# Minibinder mutations against a PF08843 nucleotidyl transferase

The binder covers an exposed strand, the N-terminal loop and a neighboring helical surface of its target, a PF08843 domain nucleotidyl transferase from the Terrabacteria group. This surface mixes aromatic and aliphatic side chains with arginines and lysines.

Target sequence: MMPYVAERHPEVFDAPSTSVRTAIPERTLWEKATILHQEANRPEAKAMPRRYSRHYYDMYRLGRSDIADRAIARPELLAKVVAFKEKFYPTPWSRLADARPGTIKLVPSGYRVPELQRDYSSMRSMIFGEVPPFEDVLAFMGQLEDKING

Starting minibinder, 85 residues: SENVFVFNIRREDPDVGLVVATVTIRVDGDKVVVDVQLDDPNQTANFLVEQNGDDVVAEIGVYQKDGDPNEYLMIQFDIDLAAYQ

Backbone model:
């Protein structure tokens, strides 16, 4: 995602009480979490979109940073992400109503793991820096899921 | 009376410099209307707006019409109406 900057239109207001920003990192973590939750609920017969293993890699990086603790301290952001997605991207099989602390799923279903591994292997040439084994990525998803669900 | 807030959203890279969206938020008492004009005809925007007294929060997702619905840019506006009265 390319970074964006919002600027006030000069013809309307020059006031310090208005703030405009792209989604803060805590919200971005929760957005990724809802994608992983969706994918954990994807029916076996429904093919995973190409390159979707990247969301697991992205969450691995975000979840290992200080962003994770800040996001977990703000569960209302997860609820906002879910509300937005349910209104504009209704996908009943994704079970987004369960994407909340206590029931969110970050770990993919066992039948999906081979497809994710193949996608991850083909994606590695596009990753700069550390490229962990996919089994380490999945192990961390389990740890993060347990931490969020308590 | 109506308050009108207009925001130009452009890419952070100043070498690109293009306005990618113009967001207009019109507030009249307890009524809030959001208009999003996108420069790219292949993009669309979905938004939620919430007003709680003098606090207005708008959440705007911009995404490709034929793309992945999980690939969107979220933009949040927080406006304190009391500062403009």
């Amino acid at each position: 995602m390319m970074p964006y900057v919002a600027e006030r239109h000069p013809e309307v207001f020059d006031a310090p009480s208005t703030s405009v920003r792209t989604a803060i990192p805590e919200r971005t973590l929760w957005e990724k979490a809802t994608i992983l939750h969706q994918e954990a609920n994807r029916p076996e017969a429904k093919a995973m979109p190409r390159r979707y293993s990247r969301h697991y890699y992205d969450m691995y990086r975000l979840g290992r940073s200080d962003i994770a603790d800040r996001a977990i301290a703000r569960p209302e952001l997860l609820a906002k992400v879910v509300a937005f997605k349910e209104k504009f991207y209704p996908t009943p099989w994704s079970r987004l109503a369960d994407a909340r602390p206590g029931t969110i799923k970050l770990v993919p279903s066992g039948y999906r793991v081979p497809e994710l591994q193949r996608d991850y292997s083909s994606m590695r040439s596009m990753i700069f820096g550390e490229v962990p084994p996919f089994e380490d990525v999945l192990a961390f998803m389990g740890q993060l899921e347990d931490k969020i669900n308590g | 009376s109506e308050n009108v807030f207009v925001f130009n959203i452009r890419r952070e890279d100043p070498d690109v410099g293009l306005v990618v969206a113009t967001v207009t938020i019109r507030v009249d008492g307890d009524k809030v209307v959001v208009d999003v004009q996108l420069d790219d005809p292949n993009q669309t925007a979905n938004f939620l707006v919430e007003q709680n007294g003098d606090d207005v929060v708008a959440e705007i997702g911009v995404y490709q019409k034929d793309g992945d619905p999980n690939e969107y840019l979220m933009i949040q506006f927080d406006i304190d109406l009391a500062a403009y009265q």

The structures and binding effects described here are plausible, but all are computed rather than measured. Each trial makes one mutation in the baseline, the best binder up to that point.

## Trial 1: leucine 48 to glycine

If leucine 48 is changed to glycine, the prediction is weaker binding. In the starting design, Leu48 on binder strand 4 rests against target Phe84, Lys87 and Phe88. The glycine variant cannot be placed reliably, so its contacts are unknown, but losing a hydrophobic side chain and loosening the strand are both likely costs.

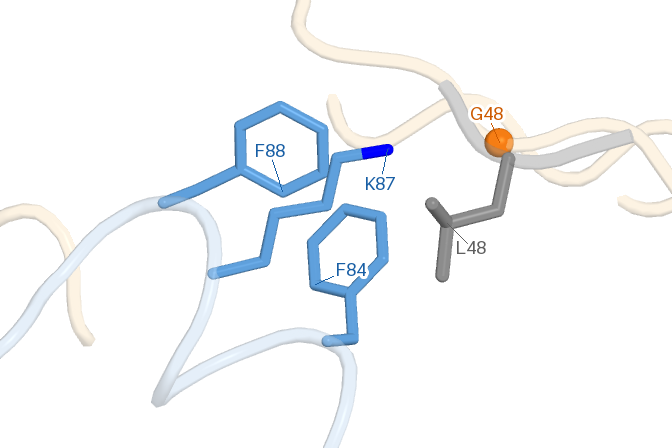
Leucine 48 to glycine, with the old side chain in gray, the new residue in orange and target Phe84, Lys87 and Phe88 in blue. The close-ups each come from a single predicted structure, whose polar contacts are dashed; the description keeps to bonds found in a majority of the models.

## Trial 2: arginine 11 to valine

The arginine 11 to valine variant is expected to bind far more strongly than the baseline. On binder strand 1, Arg11 lies against target Tyr4, whereas valine only grazes target His9, Pro10 and Thr22. Binder Asn8 also loses its backbone hydrogen bond to target Glu7. These contacts do not explain the gain, though valine's preference for strands may contribute. Val11 joins the baseline.

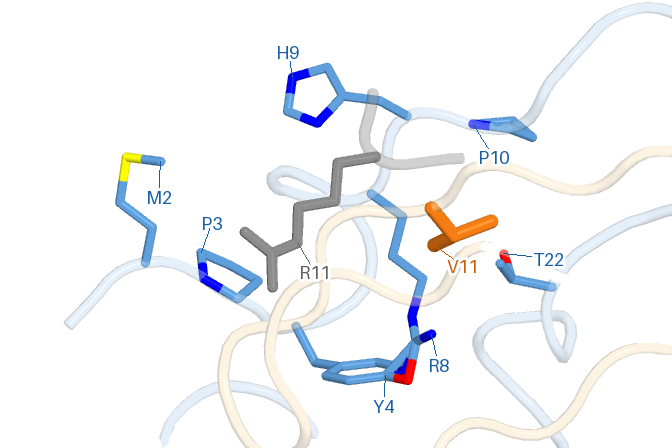
Arginine 11 to valine, shown with target Tyr4, His9, Pro10 and Thr22.

## Trial 3: glycine 61 to aspartate

For glycine 61 to aspartate, the computed call is much weaker binding. Gly61 on binder strand 5 lightly brushes target Phe84. Aspartate forms a salt bridge with target Lys32 but sits near the like charge of target Asp58. The binder shifts, and its Met74 loses a backbone hydrogen bond to target Ala23, suggesting that a carboxylate fits poorly here.

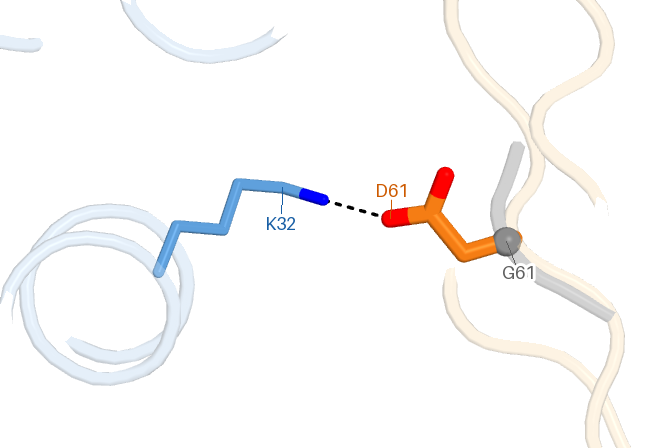
Glycine 61 to aspartate beside target Lys32, with the old binder overlaid on the new pose.

## Trial 4: leucine 48 to tyrosine

Changing leucine 48 to tyrosine brings a large predicted loss of binding. Leucine reaches target Phe84, Lys87 and Phe88, while tyrosine keeps only Phe84. Binder Glu71 gains contact with target His55, but binder Asn46 parts from target Phe84. Together with the glycine result, this suggests that a medium-sized aliphatic side chain suits this helical patch.

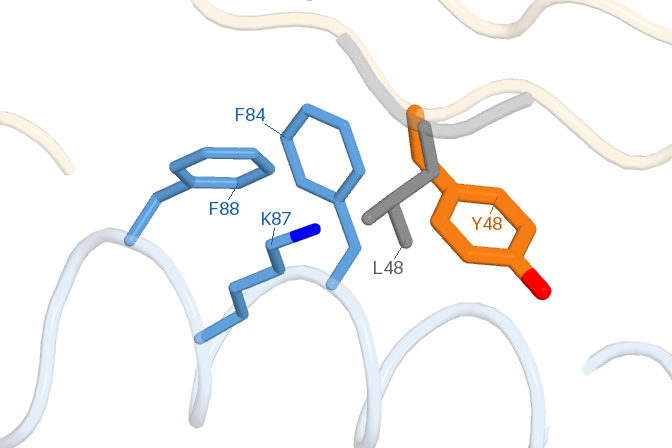
Leucine 48 to tyrosine, shown with target Phe84, Lys87 and Phe88.

## Trial 5: asparagine 46 to alanine

The asparagine 46 to alanine variant is predicted to bind more weakly than the baseline. Asn46 on binder strand 4 touches target Phe84 and Phe88 and hydrogen bonds to target Tyr89. Alanine keeps both phenylalanine contacts but has no amide for the hydrogen bond, which may account for the loss in this baseline.

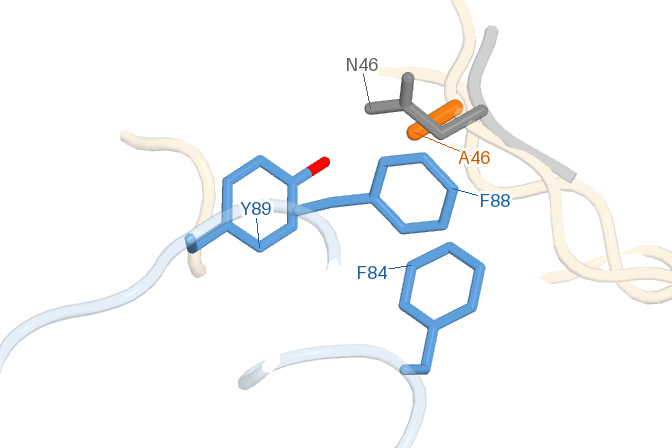
Asparagine 46 to alanine, shown with target Phe84, Phe88 and Tyr89.

## Trial 6: asparagine 46 to phenylalanine

For asparagine 46 to phenylalanine, modelled binding falls far below the baseline. Asparagine fits against target Phe84, Phe88 and Tyr89, whereas the variant has no dependable bound structure. Aromatic rings often pack well together, but another ring may simply be too bulky for this spot.

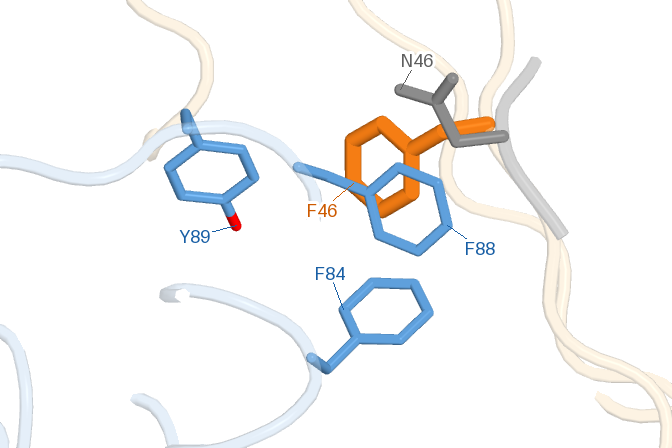
Asparagine 46 to phenylalanine, shown with target Phe84, Phe88 and Tyr89.

## Trial 7: asparagine 46 to leucine

If asparagine 46 is changed to leucine, binding is predicted to suffer greatly. Leucine contacts target Phe88 and Tyr89 but gives up the Phe84 contact and the hydrogen bond. Alanine also lacks that bond and costs less, so leucine's shape or bulk is probably part of the problem. The baseline keeps Asn46.

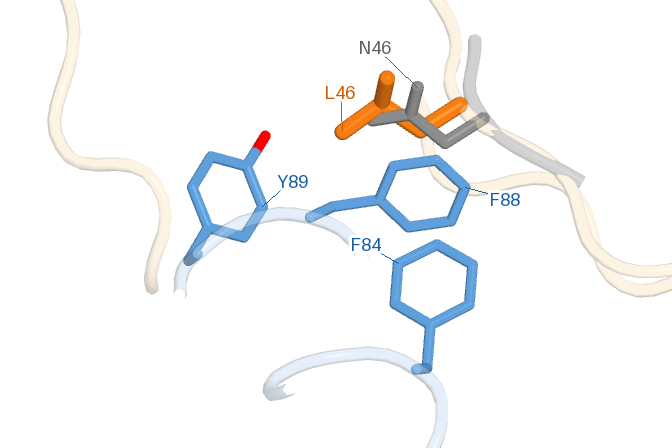
Asparagine 46 to leucine, shown with target Phe84, Phe88 and Tyr89.

## Trial 8: asparagine 8 to arginine

The asparagine 8 to arginine variant is expected to bind about as well as the baseline. Neither residue makes a lasting target contact from this position on binder strand 1, which fits the neutral result. The pose moves and binder Asn46 loses touch with target Phe84. The mutation is not kept.

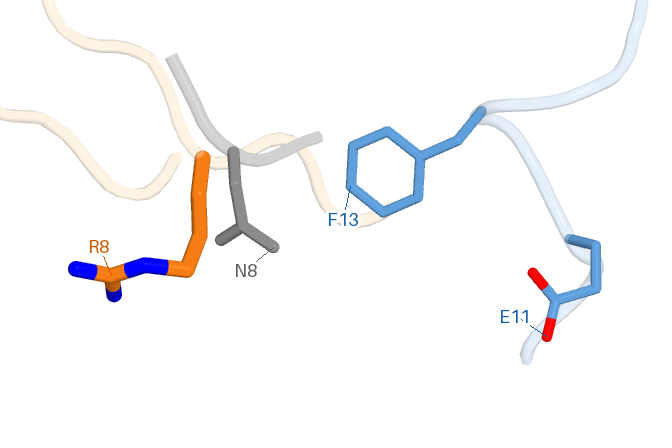
Asparagine 8 to arginine, shown with target Glu11 and Phe13.

## Trial 9: glutamine 76 to glutamate

For glutamine 76 to glutamate, the computed call is improved binding. Gln76 on binder strand 6 pairs with target Arg21 through a backbone hydrogen bond. Glutamate preserves that pairing and adds a salt bridge to target Arg27, while binder Val11 settles against target Thr22. The two side chains are nearly the same shape, so charge is the likely source of the gain. Glu76 joins Val11 in the baseline.

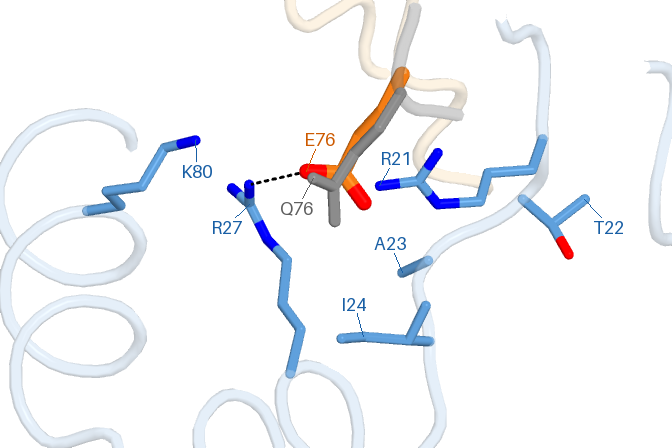
Glutamine 76 to glutamate, shown with target Arg21, Arg27 and Lys80.

## Trial 10: glutamate 59 to asparagine

Changing glutamate 59 to asparagine leaves predicted binding about the same. Glu59 on binder strand 5 forms a salt bridge with target Arg27 and leans on target Phe84, and asparagine only skims both. As the pose shifts, new salt bridges link binder Glu50 to target Lys80 and binder Glu76 to target Arg21, perhaps compensating. The baseline keeps Glu59.

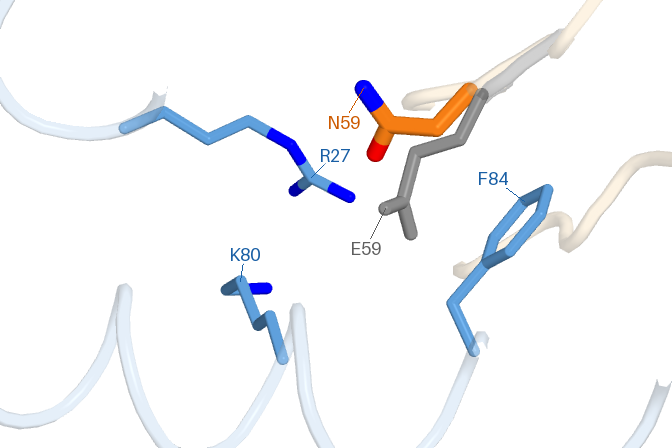
Glutamate 59 to asparagine, shown with target Arg27, Lys80 and Phe84.

## Trial 11: glutamate 76 to lysine

The glutamate 76 to lysine variant is predicted to bind far more weakly than the baseline. Lysine retains the backbone bond to target Arg21 but brings a positive charge close to that arginine. The salt bridge to target Arg27 disappears and the binder moves. Glutamate ranks above glutamine and far above lysine, consistent with a preference for negative charge here.

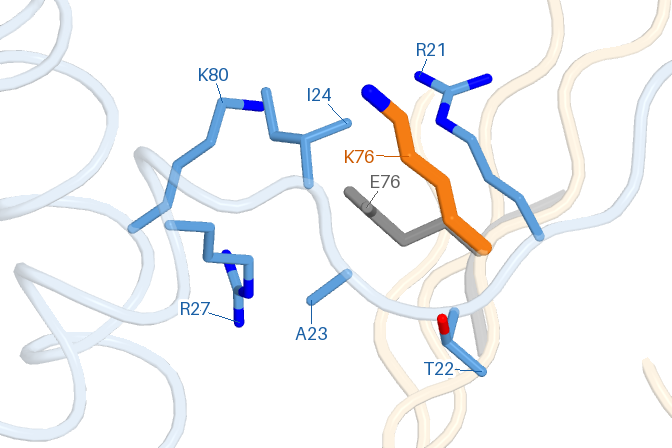
Glutamate 76 to lysine, shown with target Arg21, Arg27 and Lys80.

## Trial 12: phenylalanine 7 to leucine

For phenylalanine 7 to leucine, modelled binding is weaker than the baseline. Both side chains reach target Val20 from binder strand 1. With leucine, however, the pose changes and binder Val6 and Asn8 lose backbone bonds to target Tyr4 and Ala6. The larger ring may support the strand better, although the same bonds vanish without a penalty in trial 10.

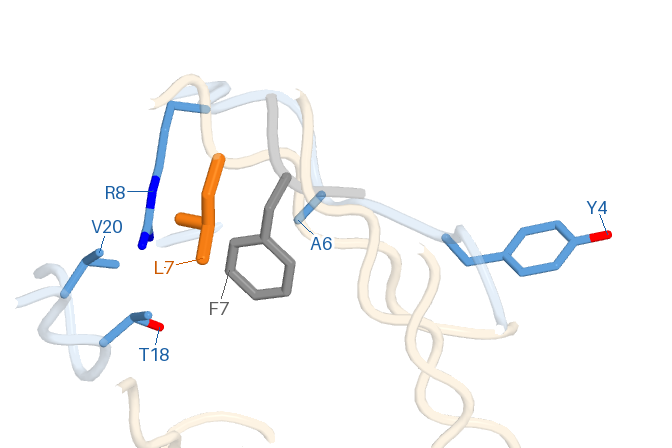
Phenylalanine 7 to leucine, shown with target Tyr4, Ala6, Thr18 and Val20.

## Trial 13: asparagine 70 to isoleucine

If asparagine 70 is changed to isoleucine, the prediction is essentially unchanged binding. From a binder loop, Asn70 touches target Ile35 and hydrogen bonds to target Gln38, Tyr52 and Lys85. Isoleucine merely rests against that lysine. New salt bridges, from binder Asp15 to target Lys32 and binder Glu59 to target Lys80, may offset the lost bonds. Asn70 stays in the baseline.

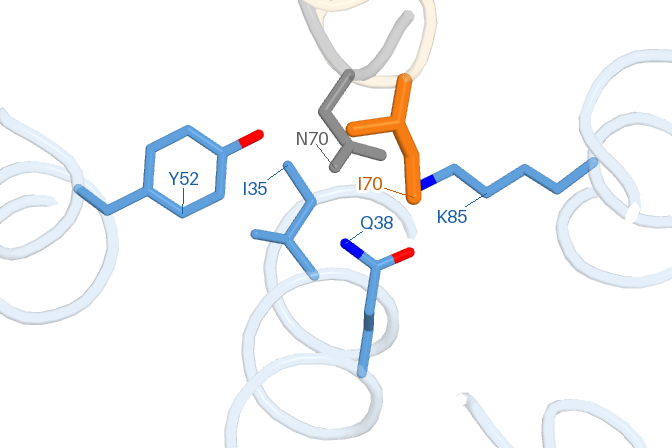
Asparagine 70 to isoleucine, shown with target Ile35, Gln38, Tyr52 and Lys85.

## Trial 14: isoleucine 75 to aspartate

The isoleucine 75 to aspartate variant is expected to bind much more weakly than the baseline. Ile75 on binder strand 6 makes only glancing contact with target Val20, Arg21 and Thr22, and aspartate, in a shifted pose, just grazes Thr22. Such light contacts hardly explain the loss. Aspartate is a poor strand former and costly to bury, so it may disturb the binder strand that pairs with the target.

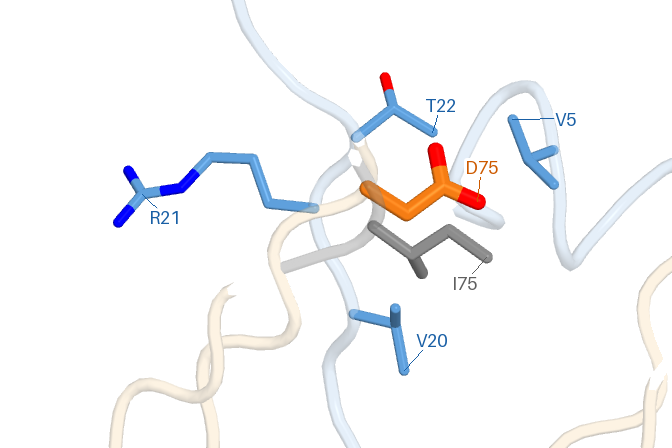
Isoleucine 75 to aspartate, shown with target Val5, Val20, Arg21 and Thr22.

## Trial 15: asparagine 46 to alanine, with Glu76 present

For asparagine 46 to alanine in the current baseline, the computed call is little change in binding. Alanine again loses the hydrogen bond to target Tyr89 and keeps contact with target Phe88. This time the binder shifts and its Tyr72 gains contacts with target Phe84 and Tyr89, which may explain the difference from trial 5. The mutation is not carried forward.

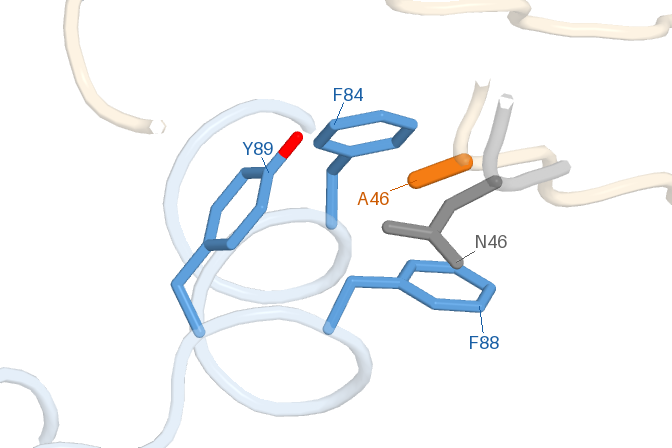
Asparagine 46 to alanine, shown with target Phe84, Phe88 and Tyr89.

## Trial 16: phenylalanine 77 to isoleucine

Changing phenylalanine 77 to isoleucine improves predicted binding. Both residues sit against target Val20 from binder strand 6. With isoleucine, binder Ile9 also reaches that valine, and binder Asp78 gains a hydrogen bond to target Ser19 and a salt bridge to target Arg21, though some contacts with the target's N-terminal loop are lost. The smaller, beta-branched side chain may let the strands fit more closely. Ile77 joins the baseline.

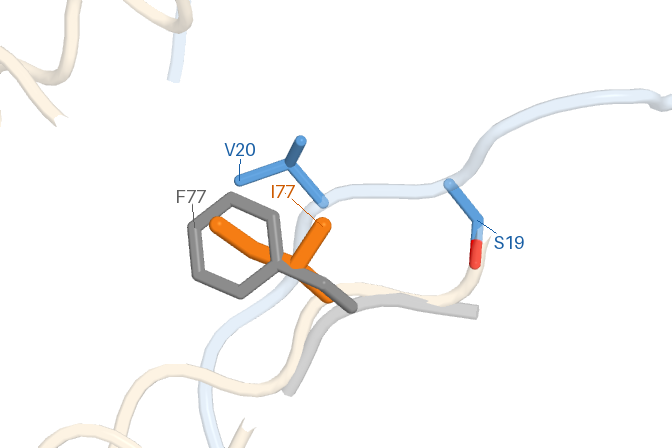
Phenylalanine 77 to isoleucine, shown with target Ser19 and Val20.

## The design with Val11, Glu76 and Ile77

The best design combines arginine 11 to valine, glutamine 76 to glutamate and phenylalanine 77 to isoleucine. It is predicted to bind far better than the starting design, and its interface is modelled with confidence.

Final sequence: SENVFVFNIRVEDPDVGLVVATVTIRVDGDKVVVDVQLDDPNQTANFLVEQNGDDVVAEIGVYQKDGDPNEYLMIEIDIDLAAYQ

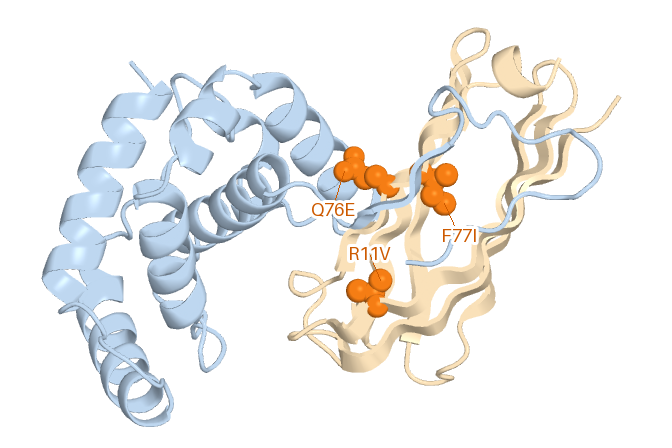
The whole final complex, with the target in pale blue, the binder in pale orange and the side chains that differ from the start as orange spheres.

## What this target wants from a binder

The predictions favor a binder strand that pairs with the target backbone, here through binder Met74, Glu76, Asp78 and Asp80 opposite target Ala23, Arg21, Ser19 and Ser17. Along that binder strand they favor isoleucine at 75 and 77 and a negative charge at 76, near the target's arginines. On binder strand 1, they prefer valine to arginine at 11 and phenylalanine to leucine at 7.

Against the aromatic patch of target Phe84, Phe88 and Tyr89, the predictions favor binder Leu48 and a compact residue at 46, with asparagine more dependable than alanine. Binder positions 8, 59 and 70 each tolerate the one substitution tried. The changes predicted to harm the binder most, and so to avoid, are leucine or phenylalanine at 46, tyrosine at 48, aspartate at 61 or 75 and lysine at 76, with a smaller penalty for glycine at 48.